Substitutions in an antibody Fv directed at a pentapeptide repeat protein

The target's only tyrosine stands on a short strand near its C-terminus, ahead of a loop that carries a lysine and ends in two prolines and an arginine. The target is a pentapeptide repeat-containing protein from Hyphomicrobiales, possibly one domain of it. All structures here are computed, and each effect reflects a prediction of interface quality, not a measurement.

Target sequence: MAPFFLGNTFLPAFREANLEGADFSHCNVKTSDFSRANLALATFFGSAIDAAVFDGADLTGTIFEGASAFGYVFGKGELPPR

Starting Fv: VH: QVQLQQSGAELVKPGASVKLSCKASGYTGPFYYVYWVKQRPGQGLEWIGEIAAADGTTNFNEKFKSKATLTVDKSSSTAYMQLSSLTSEDSAVYYCTRGQFFLYWGQGTLVTVSA VL: DIQMTQSPASLSVSVGETVTITCRASENVRNAVAWYQQKQGKSPQLLVYARNKLDDGVPSRFSGSGSGTQYSLKINSLQSEDFGSYYCQHISYNYYTFGGGTKLEIK

In silico complex, binder last:
């Protein structure tokens, strides 16, 4: 089941979570910790990801188009550091 | 919109090396990967490898690990692939792409290895 | 290595017909599948990504489907500009394998 996070402030308990296919579109996930999470085919379309952590995460096919961090807006096919 | 311009066709002898370039225009920021794809005449597509622009980390199709060397010059937004120890099997069109799911494609560079 | 077995290798059809091209992965690829169109003498172009999402500007007559090891590209009401070669691809597990291609020719 894809987690529902619309309008939420960060949820730091995503370390190692299985978030395959999760829909974070238009969510505020600033400072969220996704370390070593499975985010394969998840989407962050239009989300706020300032200071979110993706260290060791599985970003296979993960969509960041339209996501923003510190004024930068991610383009199609771009990925944050991991 | 990102556009990728690849270097011109190469005619080379067996045993030589060649360095192909892929220059991006339409600024894309620091969070991109460049992928390289081989297509022999009349044949399908074969992924060669990838390089992360941010830190130069590479990942290769094992078949090409000893054949290809990938680099990126971030200041010029240009990626390079060097192919070494060329044989007739290396004669192909080589594409660069950017973006996961190979979103943007260069026009291709024809490499012909001929004795 | 995960193999992508694409079929058919070639297909001769008329404008207006509906075409389905299939790819079978040797292992579950978690819907991390893309489809590309390559017209004669041109670079490939992305049509479908993440199994069923259309790239911007791709006509709605194209659709992708599948899960696990079986994936398909469907082209409804084939148009004259749709002839060319089609390739599936997986990007699962930090590897990128293309299917062998399908050449779509006018009948």
């Amino acid at each position: 089941m894809a987690p529902f996070f619309l309008g939420n402030t960060f949820l730091p308990a995503f370390r190692e979570a299985n978030l395959e296919g999760a829909d974070f579109s238009h969510c505020n996930v600033k400072t969220s910790d996704f370390s070593r999470a499975n985010l394969a085919l998840a989407t962050f379309f239009g989300s706020a990801i300032d200071a979110a952590v993706f260290d060791g995460a599985d970003l296979t096919g993960t969509i960041f188009e339209g996501a923003s961090a510190f004024g930068y807006v991610f383009g199609k096919g771009e990925l944050p550091p991991r | 919109q990102v556009q990728l311009q690849q270097s011109g066709a190469e005619l080379v002898k067996p045993g030589a090396s060649v360095k192909l370039s892929c220059k991006a225009s339409g600024y894309t920021g620091p969070f991109y990967y460049v992928y390289w794809v081989k297509q022999r005449p009349g044949q399908g597509l074969e992924w060669i490898g990838e390089i992360a622009a941010a830190d130069g980390t590479t990942n290769f199709n094992e078949k090409f690990k000893s054949k290809a060397t990938l680099t990126v010059d971030k200041s010029s937004s240009t990626a390079y692939m060097q192919l070494s120890s060329l044989t007739s099997e290396d004669s192909a069109v080589y594409y660069c792409t950017r973006g996961q799911f190979f979103l943007y494609w260069g026009q291709g560079t024809l490499v012909t290895v001929s004795a | 290595d995960i193999q992508m077995t694409q079929s058919p290798a070639s297909l001769s059809v008329s404008v207006g017909e509906t075409v389905t091209i299939t790819c079978r992965a040797s292992e579950n690829v978690r819907n991390a599948v893309a489809w590309y169109q390559q017209k004669q003498g041109k670079s490939p172009q992305l049509l479908v990504y993440a199994r069923n999402k259309l790239d911007d500007g791709v006509p709605s007559r194209f659709s992708g489907s599948g899960s696990g090891t079986q994936y398909s590209l469907k082209i409804n009401s084939l148009q004259s500009e749709d002839f060319g070669s089609y390739y599936c691809q997986h990007i699962s597990y930090n590897y990128y394998t293309f299917g062998g291609g399908t050449k779509l020719e006018i009948k």

Numbering runs sequentially along each chain. Antibody residues are marked heavy or light, and all others belong to the target. At the start, heavy Phe31 lies against Tyr72, Phe74, Glu78 and Pro81, the heavy CDR3 meets Gly61, Lys76, Gly77 and Leu79, and the light chain forms salt bridges with Asp58 and Lys76. Each trial is compared with the baseline, the best design up to that point.

Trial 1 puts lysine in place of heavy Tyr27, in CDR1, and the modelled interface improves. The tyrosine has no stable contact with the target. The lysine forms a salt bridge with Glu78, hydrogen bonds to Tyr72 and the Val73 backbone, and rests on Gly75. Its long, flexible, charged side chain probably suits this cluster of acceptors. The lysine joins the baseline.

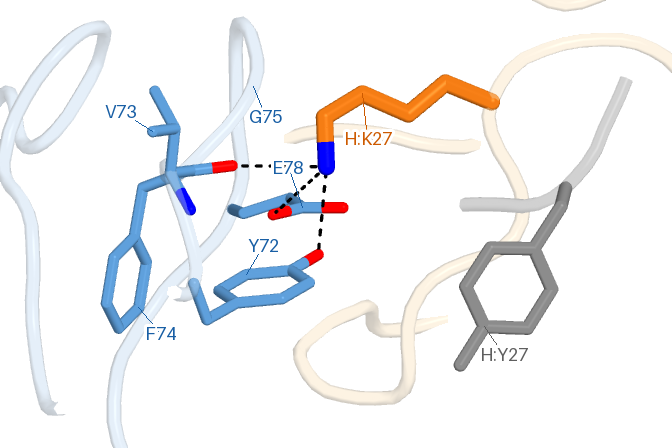
Lysine in place of heavy Tyr27 near target Tyr72, Val73 and Glu78, with the old side chain gray, the new one orange and target residues blue. Dashes in these pictures mark polar contacts in a single prediction; a bond that most other predictions lack is treated as absent in the text.

With tyrosine in place of heavy Ala52, in CDR2, trial 2 improves the modelled interface. Alanine makes no lasting contact, whereas the tyrosine packs against Pro81 and hydrogen bonds to the Leu79 backbone. Aromatic rings pair well with proline, and the hydroxyl adds a polar anchor at the same spot. This substitution is kept.

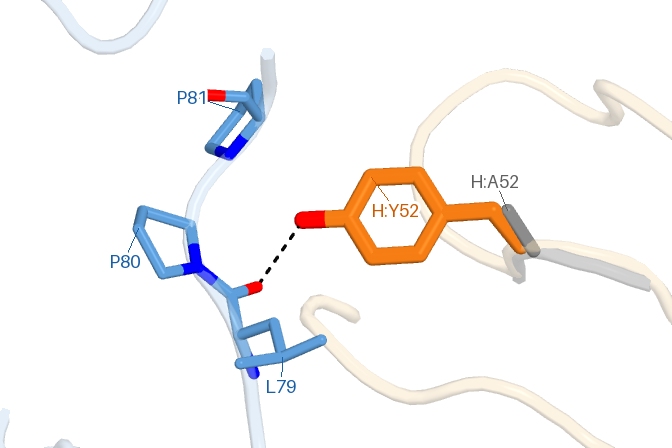
Tyrosine in place of heavy Ala52, with target Leu79, Pro80 and Pro81.

Trial 3 combines leucine in place of heavy Phe31, phenylalanine in place of heavy Tyr32, arginine in place of heavy Gly99 and leucine in place of light Asp55. The modelled interface deteriorates sharply, and the antibody can no longer be placed reliably. The variant gives up both the ring that meets Tyr72, Phe74 and Pro81 and an acid paired with Lys76. Either loss could matter, as could the bulky arginine near Gly77. The baseline stands.

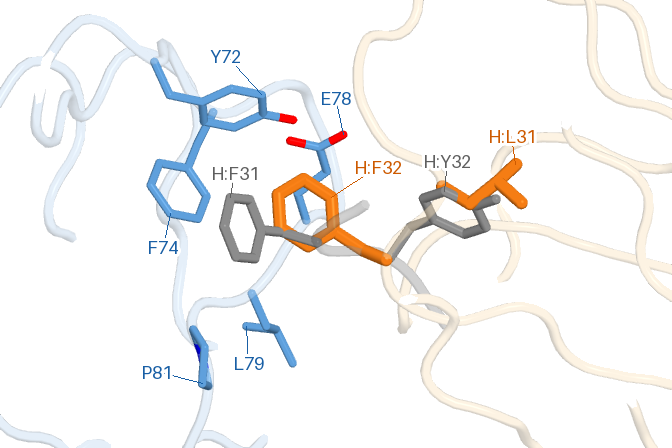
Leucine and phenylalanine in place of heavy Phe31 and Tyr32, superposed on the earlier pose, with target Tyr72, Phe74 and Pro81.

The modelled interface deteriorates in trial 4, which has isoleucine in place of heavy Tyr52. Isoleucine still touches Pro81 but cannot hydrogen bond to the Leu79 backbone. Heavy Tyr33 gains contacts with Pro80 and Arg82, apparently without compensating. Tyrosine is retained.

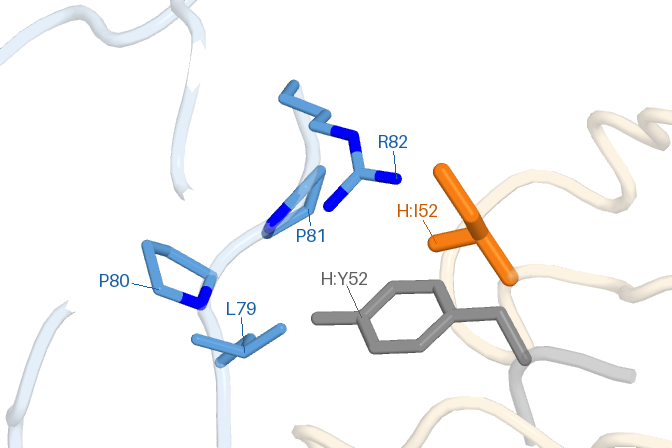
Isoleucine in place of heavy Tyr52, with target Leu79 to Arg82.

Trial 5 introduces tyrosine in place of heavy Lys27, asparagine in place of heavy Asp55, and glutamate in place of both light Asp55 and light Ile91. The modelled interface deteriorates. Heavy Tyr27 keeps only a hydrogen bond to Tyr72, and heavy Asn55 just grazes Pro81. Light Glu55 preserves the Lys76 salt bridge, while light Glu91 adds one with Arg82. Given trial 1, removal of the lysine is a likely contributor. None of these is adopted.

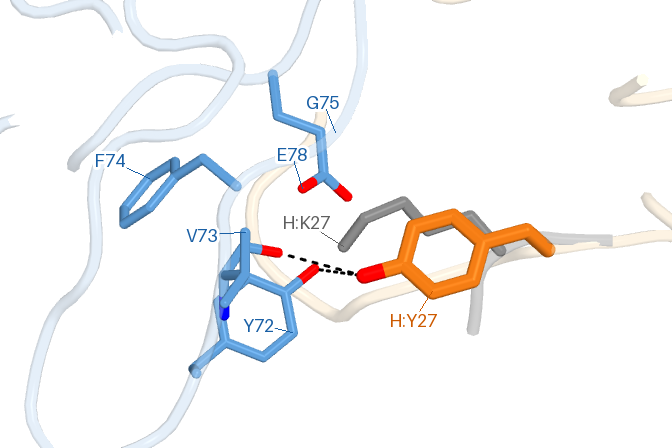
Tyrosine in place of heavy Lys27, with target Tyr72, Val73 and Glu78.

Trial 6 has tyrosine in place of heavy Lys27, valine in place of heavy Gln100, isoleucine in place of light Ala32 and glutamate in place of light Ile91; the modelled interface deteriorates greatly. Valine stays against Gly77 and Leu79 but lacks the amide that bonds to the backbone of Gly61 and Thr62. Heavy Tyr27 holds only a hydrogen bond to Glu78, and light Ile32 adds packing on Leu41 and Thr60. The lost polar contacts plausibly outweigh this gain, although the effects cannot be separated. The variant is dropped.

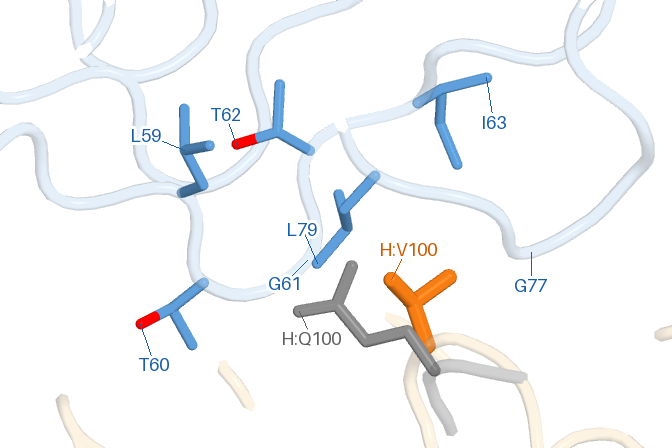
Valine in place of heavy Gln100, with target Gly61, Thr62, Gly77 and Leu79.

Asparagine in place of heavy Gly99, in trial 7, leaves the modelled interface essentially unchanged. Where glycine only brushes Gly77, this CDR3 asparagine packs against it and hydrogen bonds to the Lys76 backbone. The added contacts bring no evident benefit, and glycine stays.

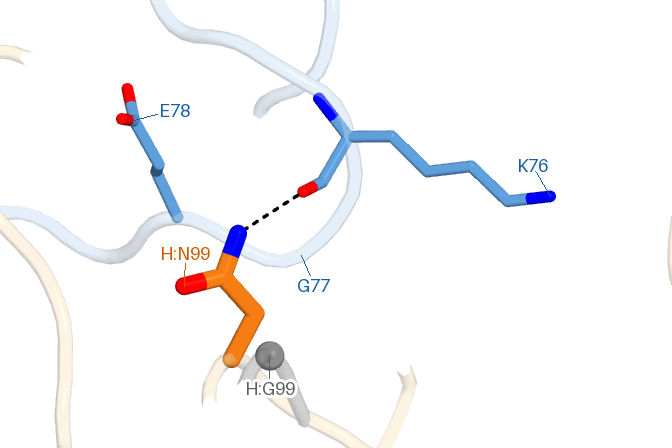
Asparagine in place of heavy Gly99, with target Lys76, Gly77 and Glu78.

Trial 8 puts tryptophan in place of heavy Tyr104, and the modelled interface holds about level. The larger ring turns a glancing contact with Lys76 into packing. Meanwhile heavy Gln100 trades bonds to Thr62 and Gly77 for one to Leu59, so gains and losses may cancel. The baseline does not change.

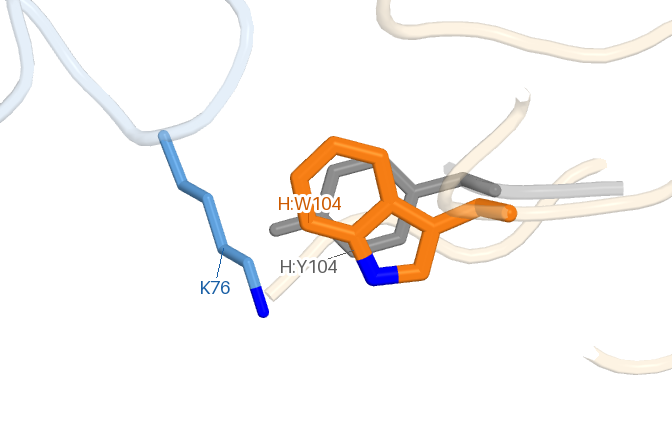
Tryptophan in place of heavy Tyr104, with target Lys76.

In trial 9, the heavy chain takes arginine in place of Phe31, histidine in place of Phe101, serine in place of Leu103 and aspartate in place of Tyr104. The modelled interface deteriorates severely. Heavy Arg31 lies against Phe70 and Tyr72, having lost Phe74, Pro81 and the backbone bond to Leu79. The three CDR3 replacements make faint contact or none, while heavy Tyr33 and Glu50 engage Arg82. Making these hydrophobic and aromatic positions polar together seems to unseat the antibody, and the set is rejected.

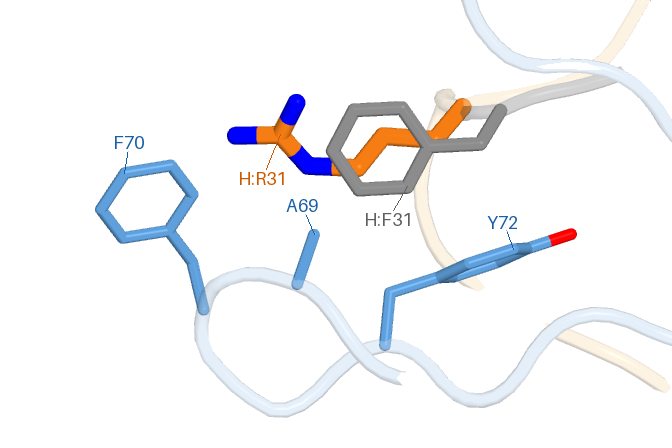
Arginine in place of heavy Phe31, with the earlier antibody superposed on the new pose, beside target Ala69, Phe70 and Tyr72.

Valine in place of heavy Tyr52 causes the modelled interface to deteriorate in trial 10. Both the Leu79 hydrogen bond and the Pro81 packing disappear. Alanine, isoleucine and valine all fall short of tyrosine, suggesting that the position rewards reach combined with a hydrogen-bond donor. Tyrosine remains.

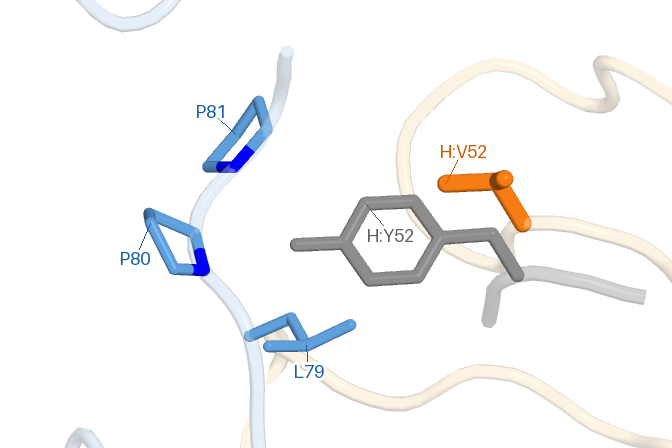
Valine in place of heavy Tyr52, with target Leu79, Pro80 and Pro81.

Trial 11 brings together tryptophan in place of heavy Phe31, valine in place of heavy Tyr33, tyrosine in place of heavy Leu103 and arginine in place of light Ile91. The modelled interface deteriorates sharply. Tryptophan keeps the contacts of phenylalanine, and heavy Tyr103 reaches Gly77 as well as Lys76. However, heavy Val33 loses Leu79, light Arg91 scarcely meets Thr60, and the unaltered heavy Tyr52 lets go of Leu79 and Pro81. A looser hold on the target's tail may be responsible. Nothing is carried forward.

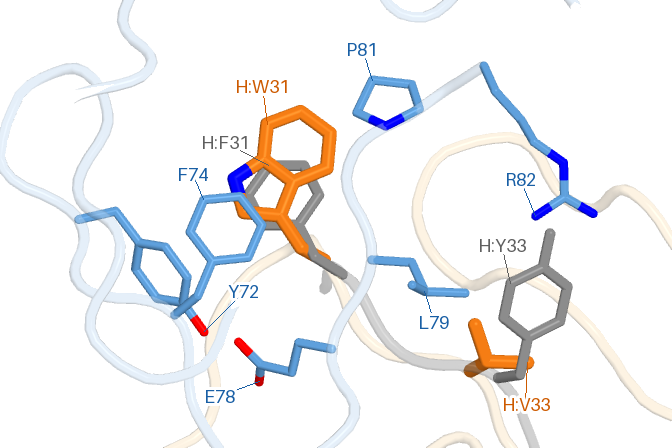
Tryptophan and valine in place of heavy Phe31 and Tyr33, with target Tyr72, Phe74, Leu79 and Pro81.

Trial 12 brings together tyrosine in place of both heavy Phe31 and heavy Leu103, isoleucine in place of heavy Val34 and glutamate in place of light Asp55. The modelled interface improves. Heavy Tyr31 and light Glu55 keep their predecessors' contacts, and heavy position 34 remains out of touch with the target. Heavy Tyr103 extends packing from Lys76 to Gly77, heavy Phe101 gains Leu41, and heavy Gln100 shifts toward Leu59 and Thr60. Broader CDR3 packing is a possible explanation, but no single substitution can be credited. All four enter the baseline.

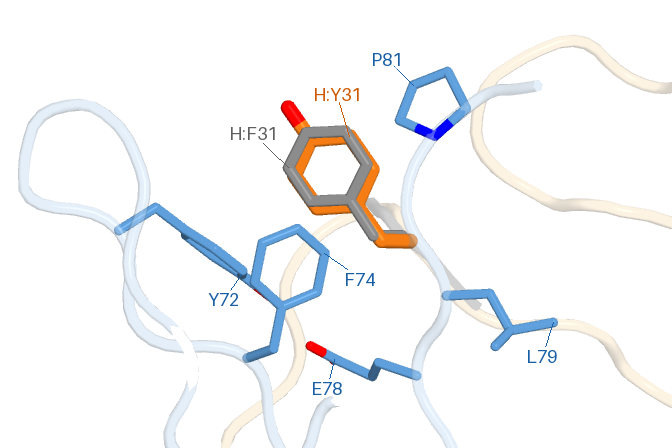
Tyrosine in place of heavy Phe31, with target Tyr72, Phe74, Leu79 and Pro81.

With tyrosine in place of light Arg30, in CDR1, the modelled interface deteriorates in trial 13. Arginine lies against Glu20 and forms a salt bridge with Asp58, whereas tyrosine only skims Glu20 and Leu41. This acidic patch appears to prefer a positive charge, and arginine is kept.

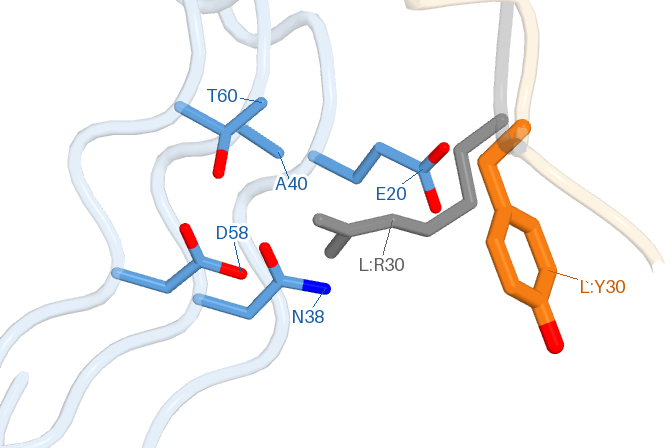
Tyrosine in place of light Arg30, with target Glu20, Asn38 and Asp58.

Trial 14 restores phenylalanine in place of heavy Tyr31, with no appreciable change in the modelled interface. Both rings pack against Tyr72, Phe74 and Pro81, and the backbone bond to Leu79 persists. The hydroxyl seems dispensable, so the gain in trial 12 probably comes from the other substitutions. The baseline keeps tyrosine.

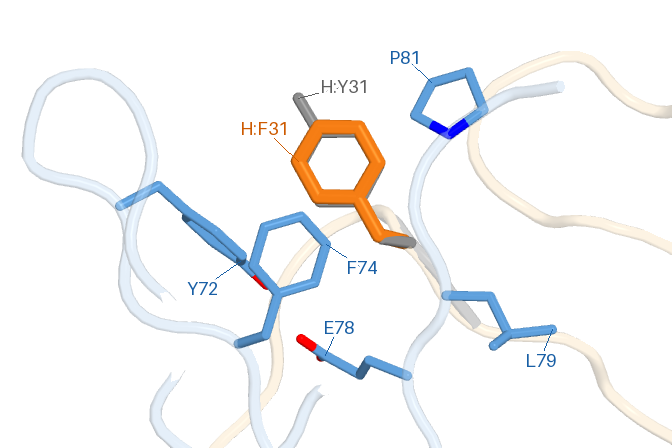
Phenylalanine in place of heavy Tyr31, with target Tyr72, Phe74, Leu79 and Pro81.

In trial 15, arginine in place of light Ile91, in CDR3, makes the modelled interface deteriorate. Packing on Thr60 survives, but the new charge sits close to Arg82, which loses its hydrogen bond with heavy Tyr33. Repulsion between the arginines is a reasonable inference. Isoleucine stays.

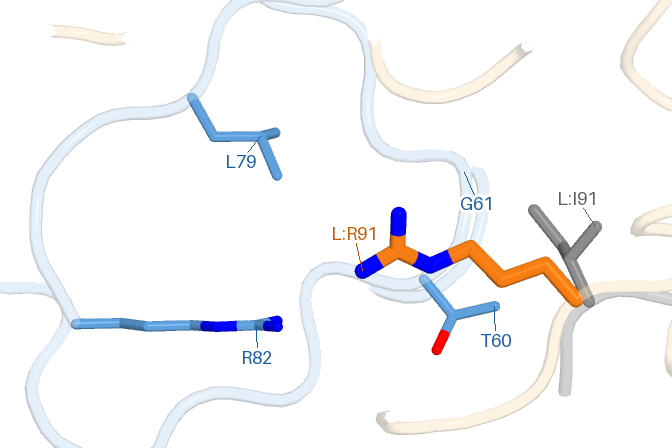
Arginine in place of light Ile91, with target Thr60 and Arg82.

Trial 16 puts proline in place of light Ala50, in CDR2, and the modelled interface deteriorates. Both residues make only marginal contact with Leu41, so direct contacts do not explain the result. The effect may be indirect, since heavy Phe101 moves off Leu41 and heavy Gln100 leaves Leu59 and Thr60. Alanine is retained.

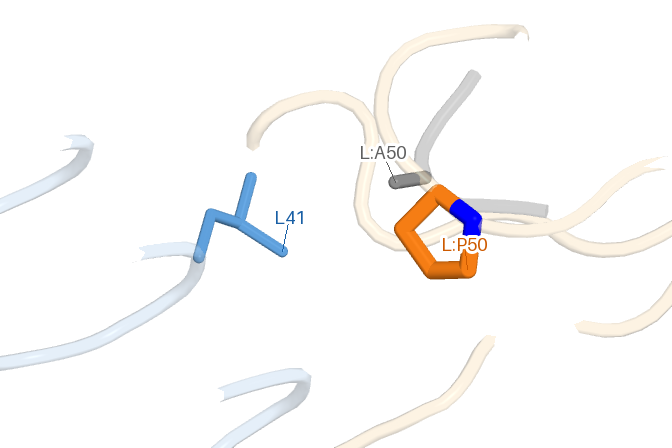
Proline in place of light Ala50, with target Leu41.

The best design overall is that of trial 12, whose modelled interface is confidently predicted and far better than the starting one. It carries heavy Lys27, Tyr31, Ile34, Tyr52 and Tyr103, and light Glu55.

Final Fv: VH: QVQLQQSGAELVKPGASVKLSCKASGKTGPYYYIYWVKQRPGQGLEWIGEIYAADGTTNFNEKFKSKATLTVDKSSSTAYMQLSSLTSEDSAVYYCTRGQFFYYWGQGTLVTVSA VL: DIQMTQSPASLSVSVGETVTITCRASENVRNAVAWYQQKQGKSPQLLVYARNKLEDGVPSRFSGSGSGTQYSLKINSLQSEDFGSYYCQHISYNYYTFGGGTKLEIK

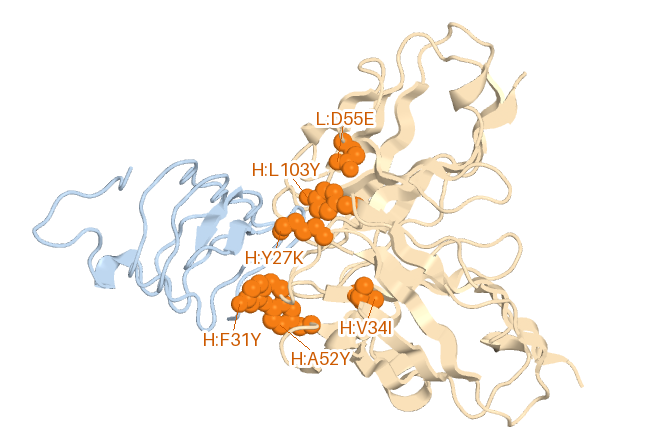
The final complex, with the target pale blue, the antibody pale orange and side chains that differ from the start as orange spheres.

For this target, the predictions favor aromatic side chains around the C-terminal strand and tail: phenylalanine or tyrosine at heavy 31 against Tyr72, Phe74 and Pro81, and tyrosine at heavy 52 to meet Pro81 and the Leu79 backbone. They also favor lysine at heavy 27, which in the final model retains only its bond to the Val73 backbone, and arginine at light 30 facing Glu20 and Asp58.

Other features are supported only by contacts and combined substitutions. These are tyrosine at heavy 33 on Leu79 and Arg82, an amide at heavy 100 for the backbone around Gly61, rings at heavy 101 and 103 against Leu41 and Lys76, and an acid at light 55 opposite Lys76. The predictions argue against aliphatic residues at heavy 52, proline at light 50, a positive charge at light 91, where isoleucine rests on Thr60, and making several packing positions polar at once.